The starting design is a 72-residue minibinder that sits against an amino acid decarboxylase from Bacillaceae, or possibly one domain of it.

Target: MFEIIDKKAVMDIRERVAKGEHPRREILNFIKAAPVGTIFEIHLPHRGEPLIANLQSFGMNVIVNEIEPMHFRLMAVKLAEL

Starting design: SEEEKRRFRELMWRIFEMIQLLIDGKEEEFEETFRSFSGEERRVALAFVENYPEFFTPEQQRRLLEAMERLS

Backbone model:
Amino acid sequence: MFEIIDKKAVMDIRERVAKGEHPRREILNFIKAAPVGTIFEIHLPHRGEPLIANLQSFGMNVIVNEIEPMHFRLMAVKLAEL
Amino acid sequence: SEEEKRRFRELMWRIFEMIQLLIDGKEEEFEETFRSFSGEERRVALAFVENYPEFFTPEQQRRLLEAMERLS
Repeated sequence: MFEIIDKKAVMDIRERVAKGEHPRREILNFIKAAPVGTIFEIHLPHRGEPLIANLQSFGMNVIVNEIEPMHFRLMAVKLAEL
Repeated sequence: SEEEKRRFRELMWRIFEMIQLLIDGKEEEFEETFRSFSGEERRVALAFVENYPEFFTPEQQRRLLEAMERLS
């Protein structure tokens, strides 16, 4: 679940992904509903290529940082209505 | 218009890919890509880096801005 503060939404799905969950659709649906200008921060145990591809198909883009092994931070911003 | 929206998406795609190159340490590829941008495209890229510091560490932002100014 995203936590929202001042148009910034943060979600850490590292434990869920480790347990075999793939909340891609939950994330995409939330982003579709969010206001333009919202910044998204998603924490993953891997680089997240499938999620990135889905966001790109929506016309969104991502900057990825490797914080440490098994901890990647994906940053995106909703610049226009989807 | 739909064409304007498509062009904007394509530009932002190129900008994000370019920024990711520098973040990943691929400086030559970053420079090649930035040099391929028009003056307008370069200004949009610079504005993004300046206005969205949350995407970067301070070092990454500094490196991006320095590189973009040097290559402009």

The binder's first helix lies across the target's strands and loops, from target L79 at one end to target V64 and R47 at the other. A binder loop brings Y52 and F55 against target I39, and the fourth helix reaches target N65. Every structure here is computed rather than measured, and so is every outcome, which comes from comparing predicted interfaces.

Problem: Binder F55 rests against target I39, I63, M75, A76 and V77, with a backbone hydrogen bond to N65. Would F to G at position 55 disrupt binding?

Solution: Yes, predicted binding is severely disrupted, and no reliable pose emerges. Glycine removes the ring and loosens the loop, probably leaving this hydrophobic patch uncovered.

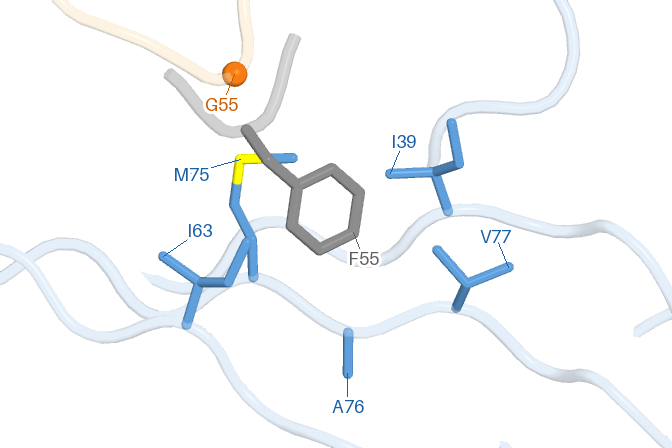
F to G at position 55 beside target I39, I63, M75, A76 and V77, with the old side chain gray, the new residue orange and the target's residues blue. These views use one predicted model apiece and draw its polar contacts as dashes; the description keeps to bonds found in a majority of the models.

Problem: On that same patch, will N in place of F at position 55 let the binder engage more strongly?

Solution: No, it is expected to engage far less strongly, and its placement is uncertain. A small polar amide seems a poor substitute for a ring among greasy side chains.

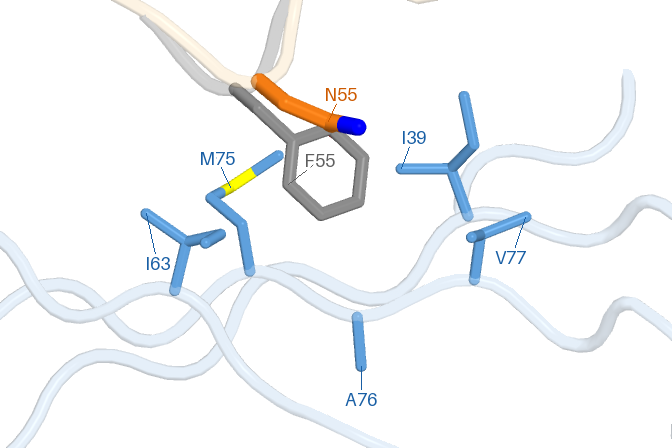
F to N at position 55, laid onto the earlier pose near target I39, I63 and M75.

Problem: In helix 1, binder F16 contacts target N61, V62 and I63, while the loop's Y52 touches target I39. Does a candidate with F to R at position 16 and Y to M at position 52 bind less well than the running best?

Solution: Yes, far less well in the prediction. R16 hydrogen-bonds to target Q56 and the V62 backbone, and M52 meets target V77. The new bonds may not repay the lost packing, though either substitution could be responsible.

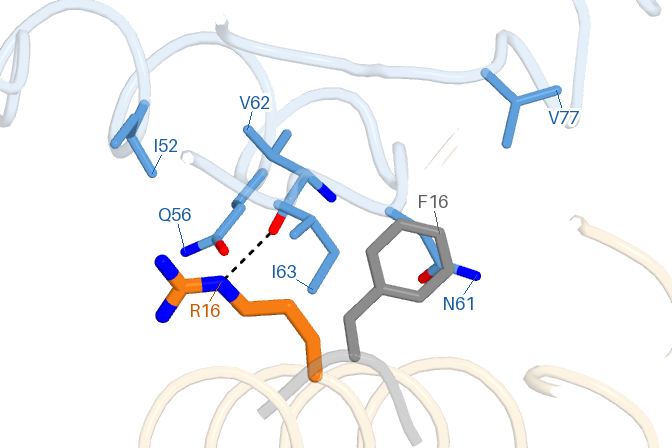
F to R at position 16, near target Q56, N61, V62 and I63.

Problem: Binder F8 leans on target L79, and binder Q20 lies against target V64, hydrogen-bonding to its backbone. Do F to M at position 8 and Q to F at position 20 strengthen or weaken the complex?

Solution: They greatly weaken the modelled complex, leaving no dependable pose. Phenylalanine's side chain cannot make glutamine's hydrogen bond, a plausible cost that this pair does not isolate.

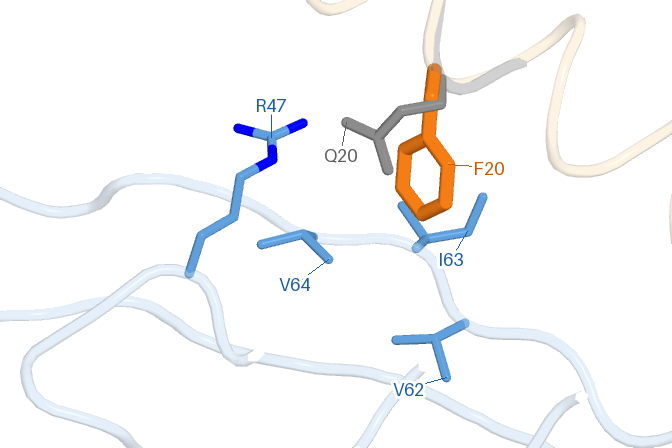
Q to F at position 20, laid onto the earlier pose near target R47 and V64.

Problem: What consequence does F to E at position 16, replacing the ring on target N61, V62 and I63, have for binding?

Solution: Predicted binding becomes weaker. E16 still touches target N61 and V62 and hydrogen-bonds to Q56 and the V62 backbone, but loses I63. A charged group probably suits that hydrophobic neighbor poorly.

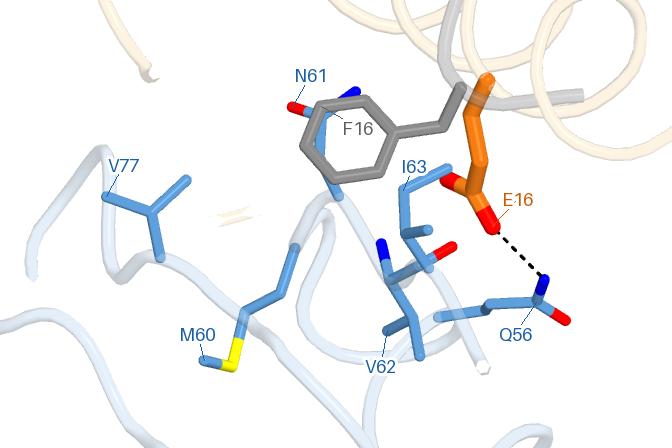
F to E at position 16, with target Q56, N61, V62 and I63.

Problem: Binder F16 covers target N61 through I63, whereas L46 in helix 3 has no lasting target contact. Would F to Y at position 16 and L to Q at position 46 disrupt binding?

Solution: No, they enhance predicted binding, and both enter the running best. Y16 keeps the ring's contacts and hydrogen-bonds to the backbone of target V77, while binder R9 gains target L79 and A80. Q46 makes no steady contact, so tyrosine is the likelier contributor, but the effects are not separated.

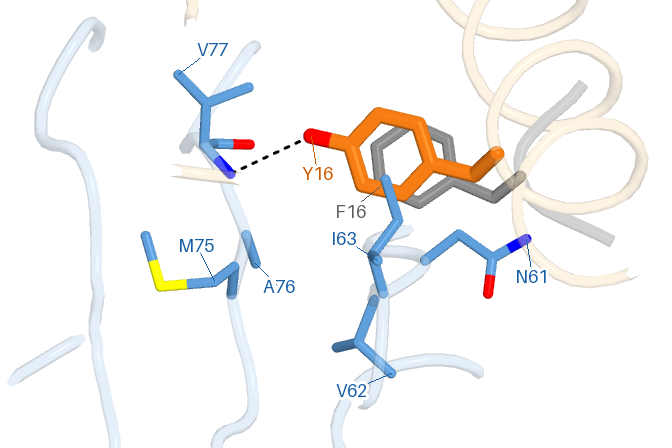
F to Y at position 16, among target N61, V62, I63 and V77.

Problem: Binder R9 now lies on target L79 and A80, and the loop's E54 grazes target K8, I39, R73 and M75. Will R to V at position 9 and E to Y at position 54 let the binder engage more strongly?

Solution: No, computed engagement is far weaker. Y54 settles on target I39, but V9 loses steady contact, binder M12 leaves target L79, and Y16's hydrogen bond disappears. Those losses may outweigh the loop's gain.

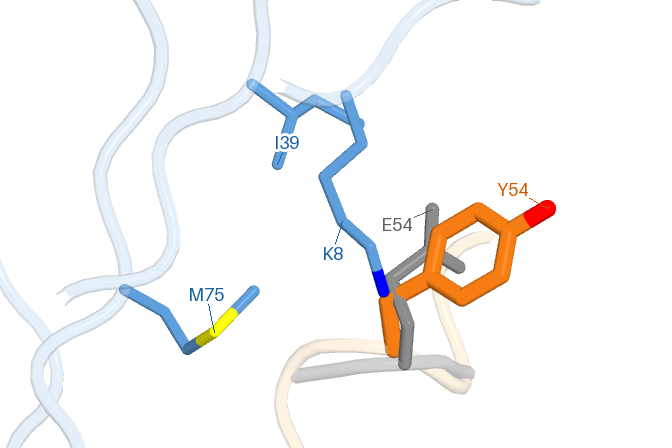
E to Y at position 54, beside target K8, I39 and M75.

Problem: Binder I23, in helix 1, only brushes target I63, V64 and N65. Does a candidate with I to L at position 23 bind less well than the running best?

Solution: Yes, it is predicted to bind far less well. L23 still brushes target I63 and N65, while binder R9 and M12 lose target L79. The local contacts do not explain so large a drop.

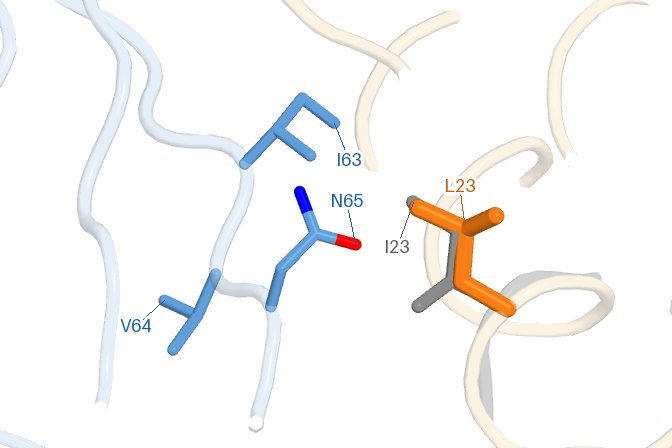
I to L at position 23, near target I63, V64 and N65.

Problem: Binder W13 spans target Q56, G59, M60 and N61, with a backbone hydrogen bond to N61. Does W to L at position 13 strengthen or weaken the complex?

Solution: It weakens the predicted complex. L13 touches only target N61, and binder R9's packing and Y16's hydrogen bond are lost. Leucine may fit this target loop less well than a flat ring.

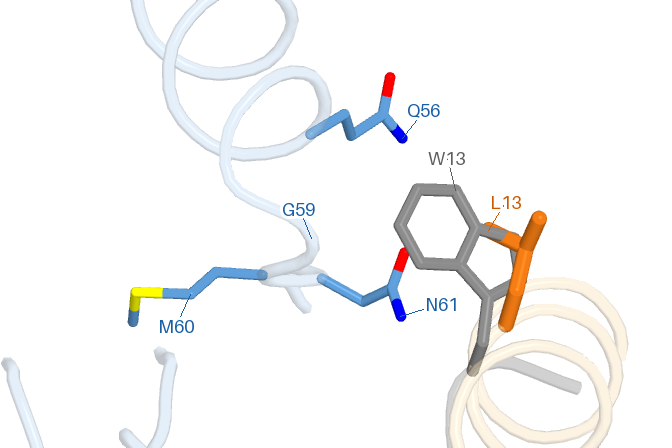
W to L at position 13, facing target Q56, G59, M60 and N61.

Problem: Binder W13 covers that target loop, and binder Y16 bridges target N61 through I63 and the V77 backbone. What consequence do W to F at position 13 and Y to K at position 16 have?

Solution: Computed binding becomes weaker. F13 skims target Q56 and N61, while K16 hydrogen-bonds to Q56 and packs only against N61. As in earlier candidates, a charge at position 16 comes with losing target I63, a possible cause.

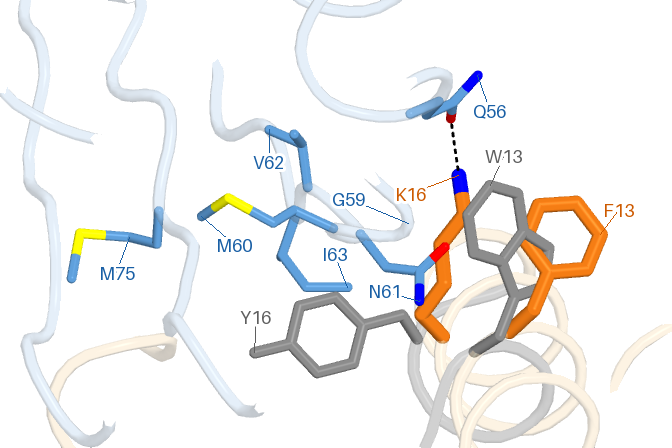
W to F at position 13 and Y to K at position 16, near target Q56, N61 and I63.

Problem: Binder Q60 hydrogen-bonds to target N65, and binder W13 lies around target N61. Would W to Q at position 13 and Q to Y at position 60 disrupt binding?

Solution: No, predicted binding looks undisturbed, and the running best stays. Q13 and Y60 only graze target N61 and N65 respectively. New contacts from binder E54, F55 and F56 to target I39, V77 and R73 may compensate.

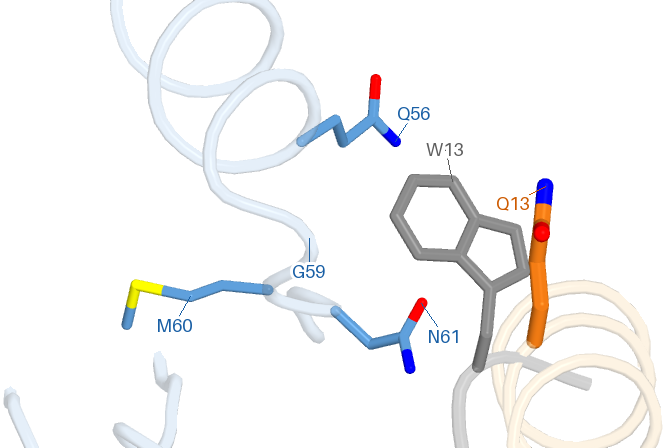
W to Q at position 13, alongside target Q56, G59, M60 and N61.

Problem: Binder F8 now just brushes target L79, while W13 still spans target Q56 and G59 through N61. Will F to Y at position 8 and W to F at position 13 let the binder engage more strongly?

Solution: Yes, more strongly in the prediction, and both carry forward. Y8 lightly touches target L79, as F13 does Q56 and N61. Binder Y52 and F55 gain target V77, while binder R9 and M12 lose L79. Better seating of the loop may help, but neither substitution can take sole credit.

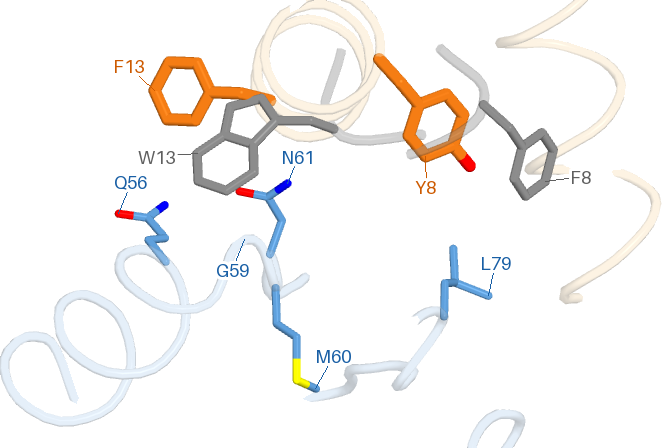
F to Y at position 8 and W to F at position 13, with target Q56, N61 and L79.

Problem: Binder Y16 now contacts target N61, V62 and I63 without its hydrogen bond. Does a candidate with Y to M at position 16 bind less well than the running best?

Solution: No, it is predicted to bind better and becomes the running best. M16 keeps those contacts, binder Y8 and R9 settle on target L79, and binder Y52 releases target V77. Flexible, nonpolar methionine may preserve the packing while letting the helix sit more comfortably.

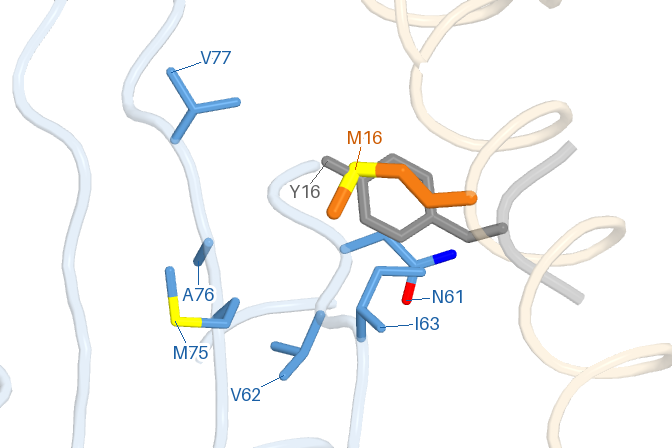
Y to M at position 16, against target N61, V62 and I63.

Problem: Binder M16 covers target N61 through I63, and binder Q20 bonds to the target's V64 backbone. Do M to Y at position 16 and Q to Y at position 20 strengthen or weaken the complex?

Solution: They sharply weaken the modelled complex, and its pose is uncertain. Restoring Y16 undoes a gain, but it allowed a defined pose before, so suspicion falls on the bulky ring replacing glutamine.

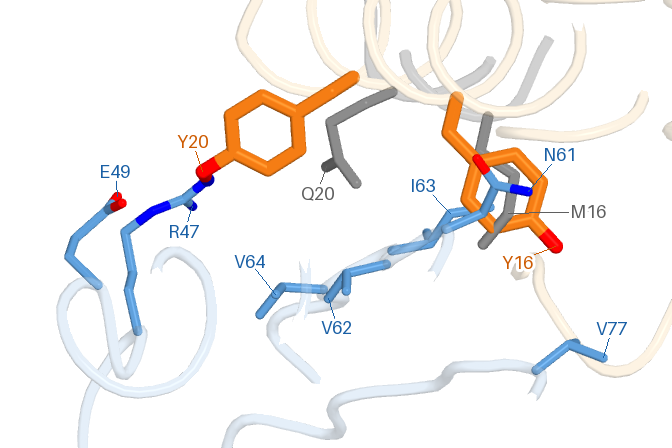
M to Y at position 16 and Q to Y at position 20, near target N61 through V64.

Problem: Binder I23 grazes target I63 through N65, and binder D24 forms a salt bridge with target R47. What consequence do I to R at position 23 and D to T at position 24 have?

Solution: Predicted binding becomes much weaker, and the pose shifts. R23 contacts target I63 and hydrogen-bonds to the V64 backbone, but T24 has no steady partner. Trading negative for positive charge near target R47 is probably unfavorable.

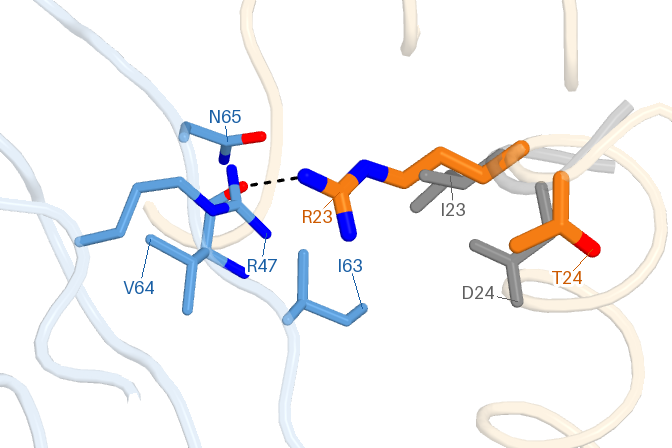
I to R at position 23 and D to T at position 24 near target R47 and V64, with the old binder laid onto the new pose.

Problem: Binder E54 now rests on target I39 and M75, while binder F55 fills its hydrophobic patch and has a backbone hydrogen bond to target R73. Would E to G at position 54 and F to Y at position 55 disrupt binding?

Solution: Yes, computed binding is badly disrupted, with no trustworthy pose. Glycine may slacken the loop, or the added hydroxyl may fit poorly in the patch.

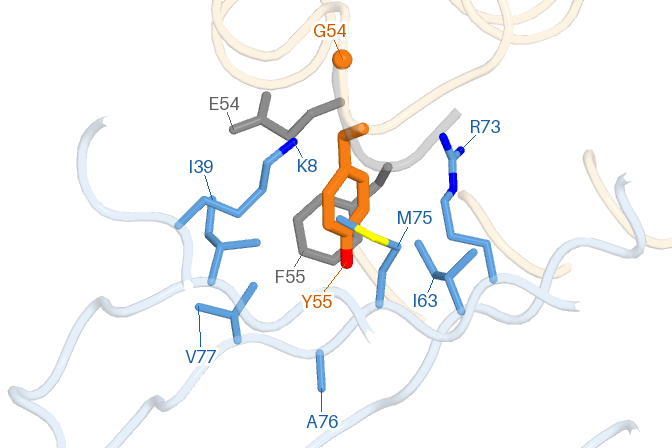
E to G at position 54 and F to Y at position 55, near target I39, R73 and M75.

Problem: Binder Q20 holds the target's V64 backbone, and binder F55 covers the patch around target M75. Will Q to Y at position 20 and F to L at position 55 let the binder engage more strongly?

Solution: No, expected engagement is far weaker, and the binder cannot be placed reliably. Leucine is hydrophobic but may be too small, although a ring at position 20 could also explain the loss.

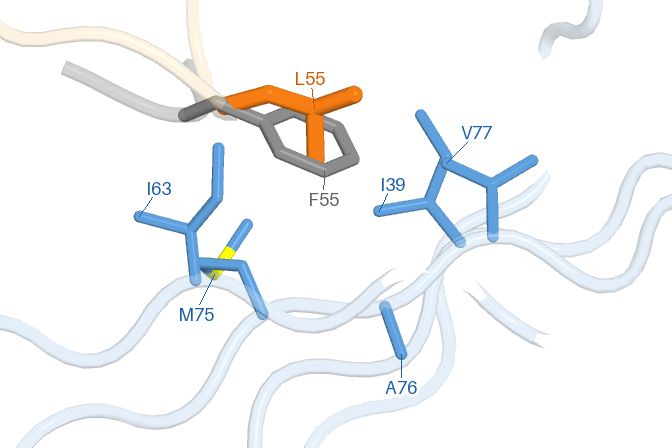
F to L at position 55, among target I39, I63, M75, A76 and V77.

Problem: Binder M16 meets target N61, V62 and I63 from within helix 1. Does a candidate with M to P at position 16 bind less well than the running best?

Solution: Yes, far less well by prediction. P16 retains only target N61, and binder Y8 and R9 leave target L79. Proline lacks the backbone hydrogen a helix needs and probably distorts it, outweighing contacts gained elsewhere.

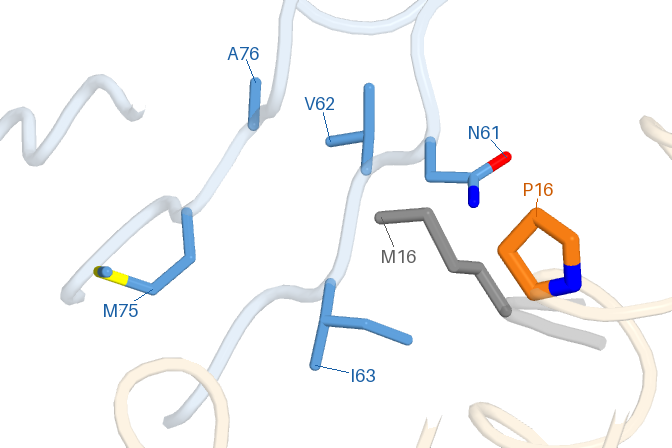
M to P at position 16, beside target N61, V62 and I63.

The overall best carries F to Y at position 8, W to F at position 13, F to M at position 16 and L to Q at position 46. Its interface is confidently modelled, and it is predicted to bind far better than the start.

Final design: SEEEKRRYRELMFRIMEMIQLLIDGKEEEFEETFRSFSGEERRVAQAFVENYPEFFTPEQQRRLLEAMERLS

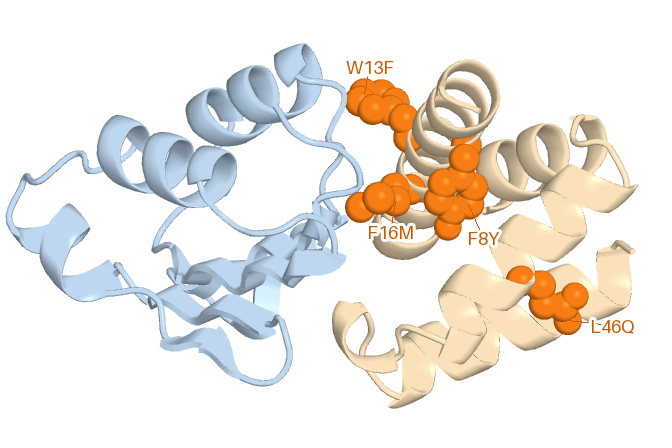
The final complex, with the target pale blue, the binder pale orange and side chains that differ from the start as orange spheres.

The predictions favor phenylalanine at binder position 55, covering target I39, I63, M75, A76 and V77, and an uncharged side chain at position 16 that reaches target I63, with methionine the best tried. They also favor keeping I23, along with Q20 for the target's V64 backbone and D24 for target R47, though the latter two change only in paired substitutions.

Binder Y8 and F13 are favored as a pair. In the final model, Y8 joins R9 and M12 around target L79, and F13 covers target Q56 and G59 through N61. The predictions argue against glycine or asparagine at 55, charge or proline at 16, leucine at 13 or 23, and probably aromatic rings at 20. On this surface, an extra hydrogen bond seldom appears to repay lost hydrophobic packing.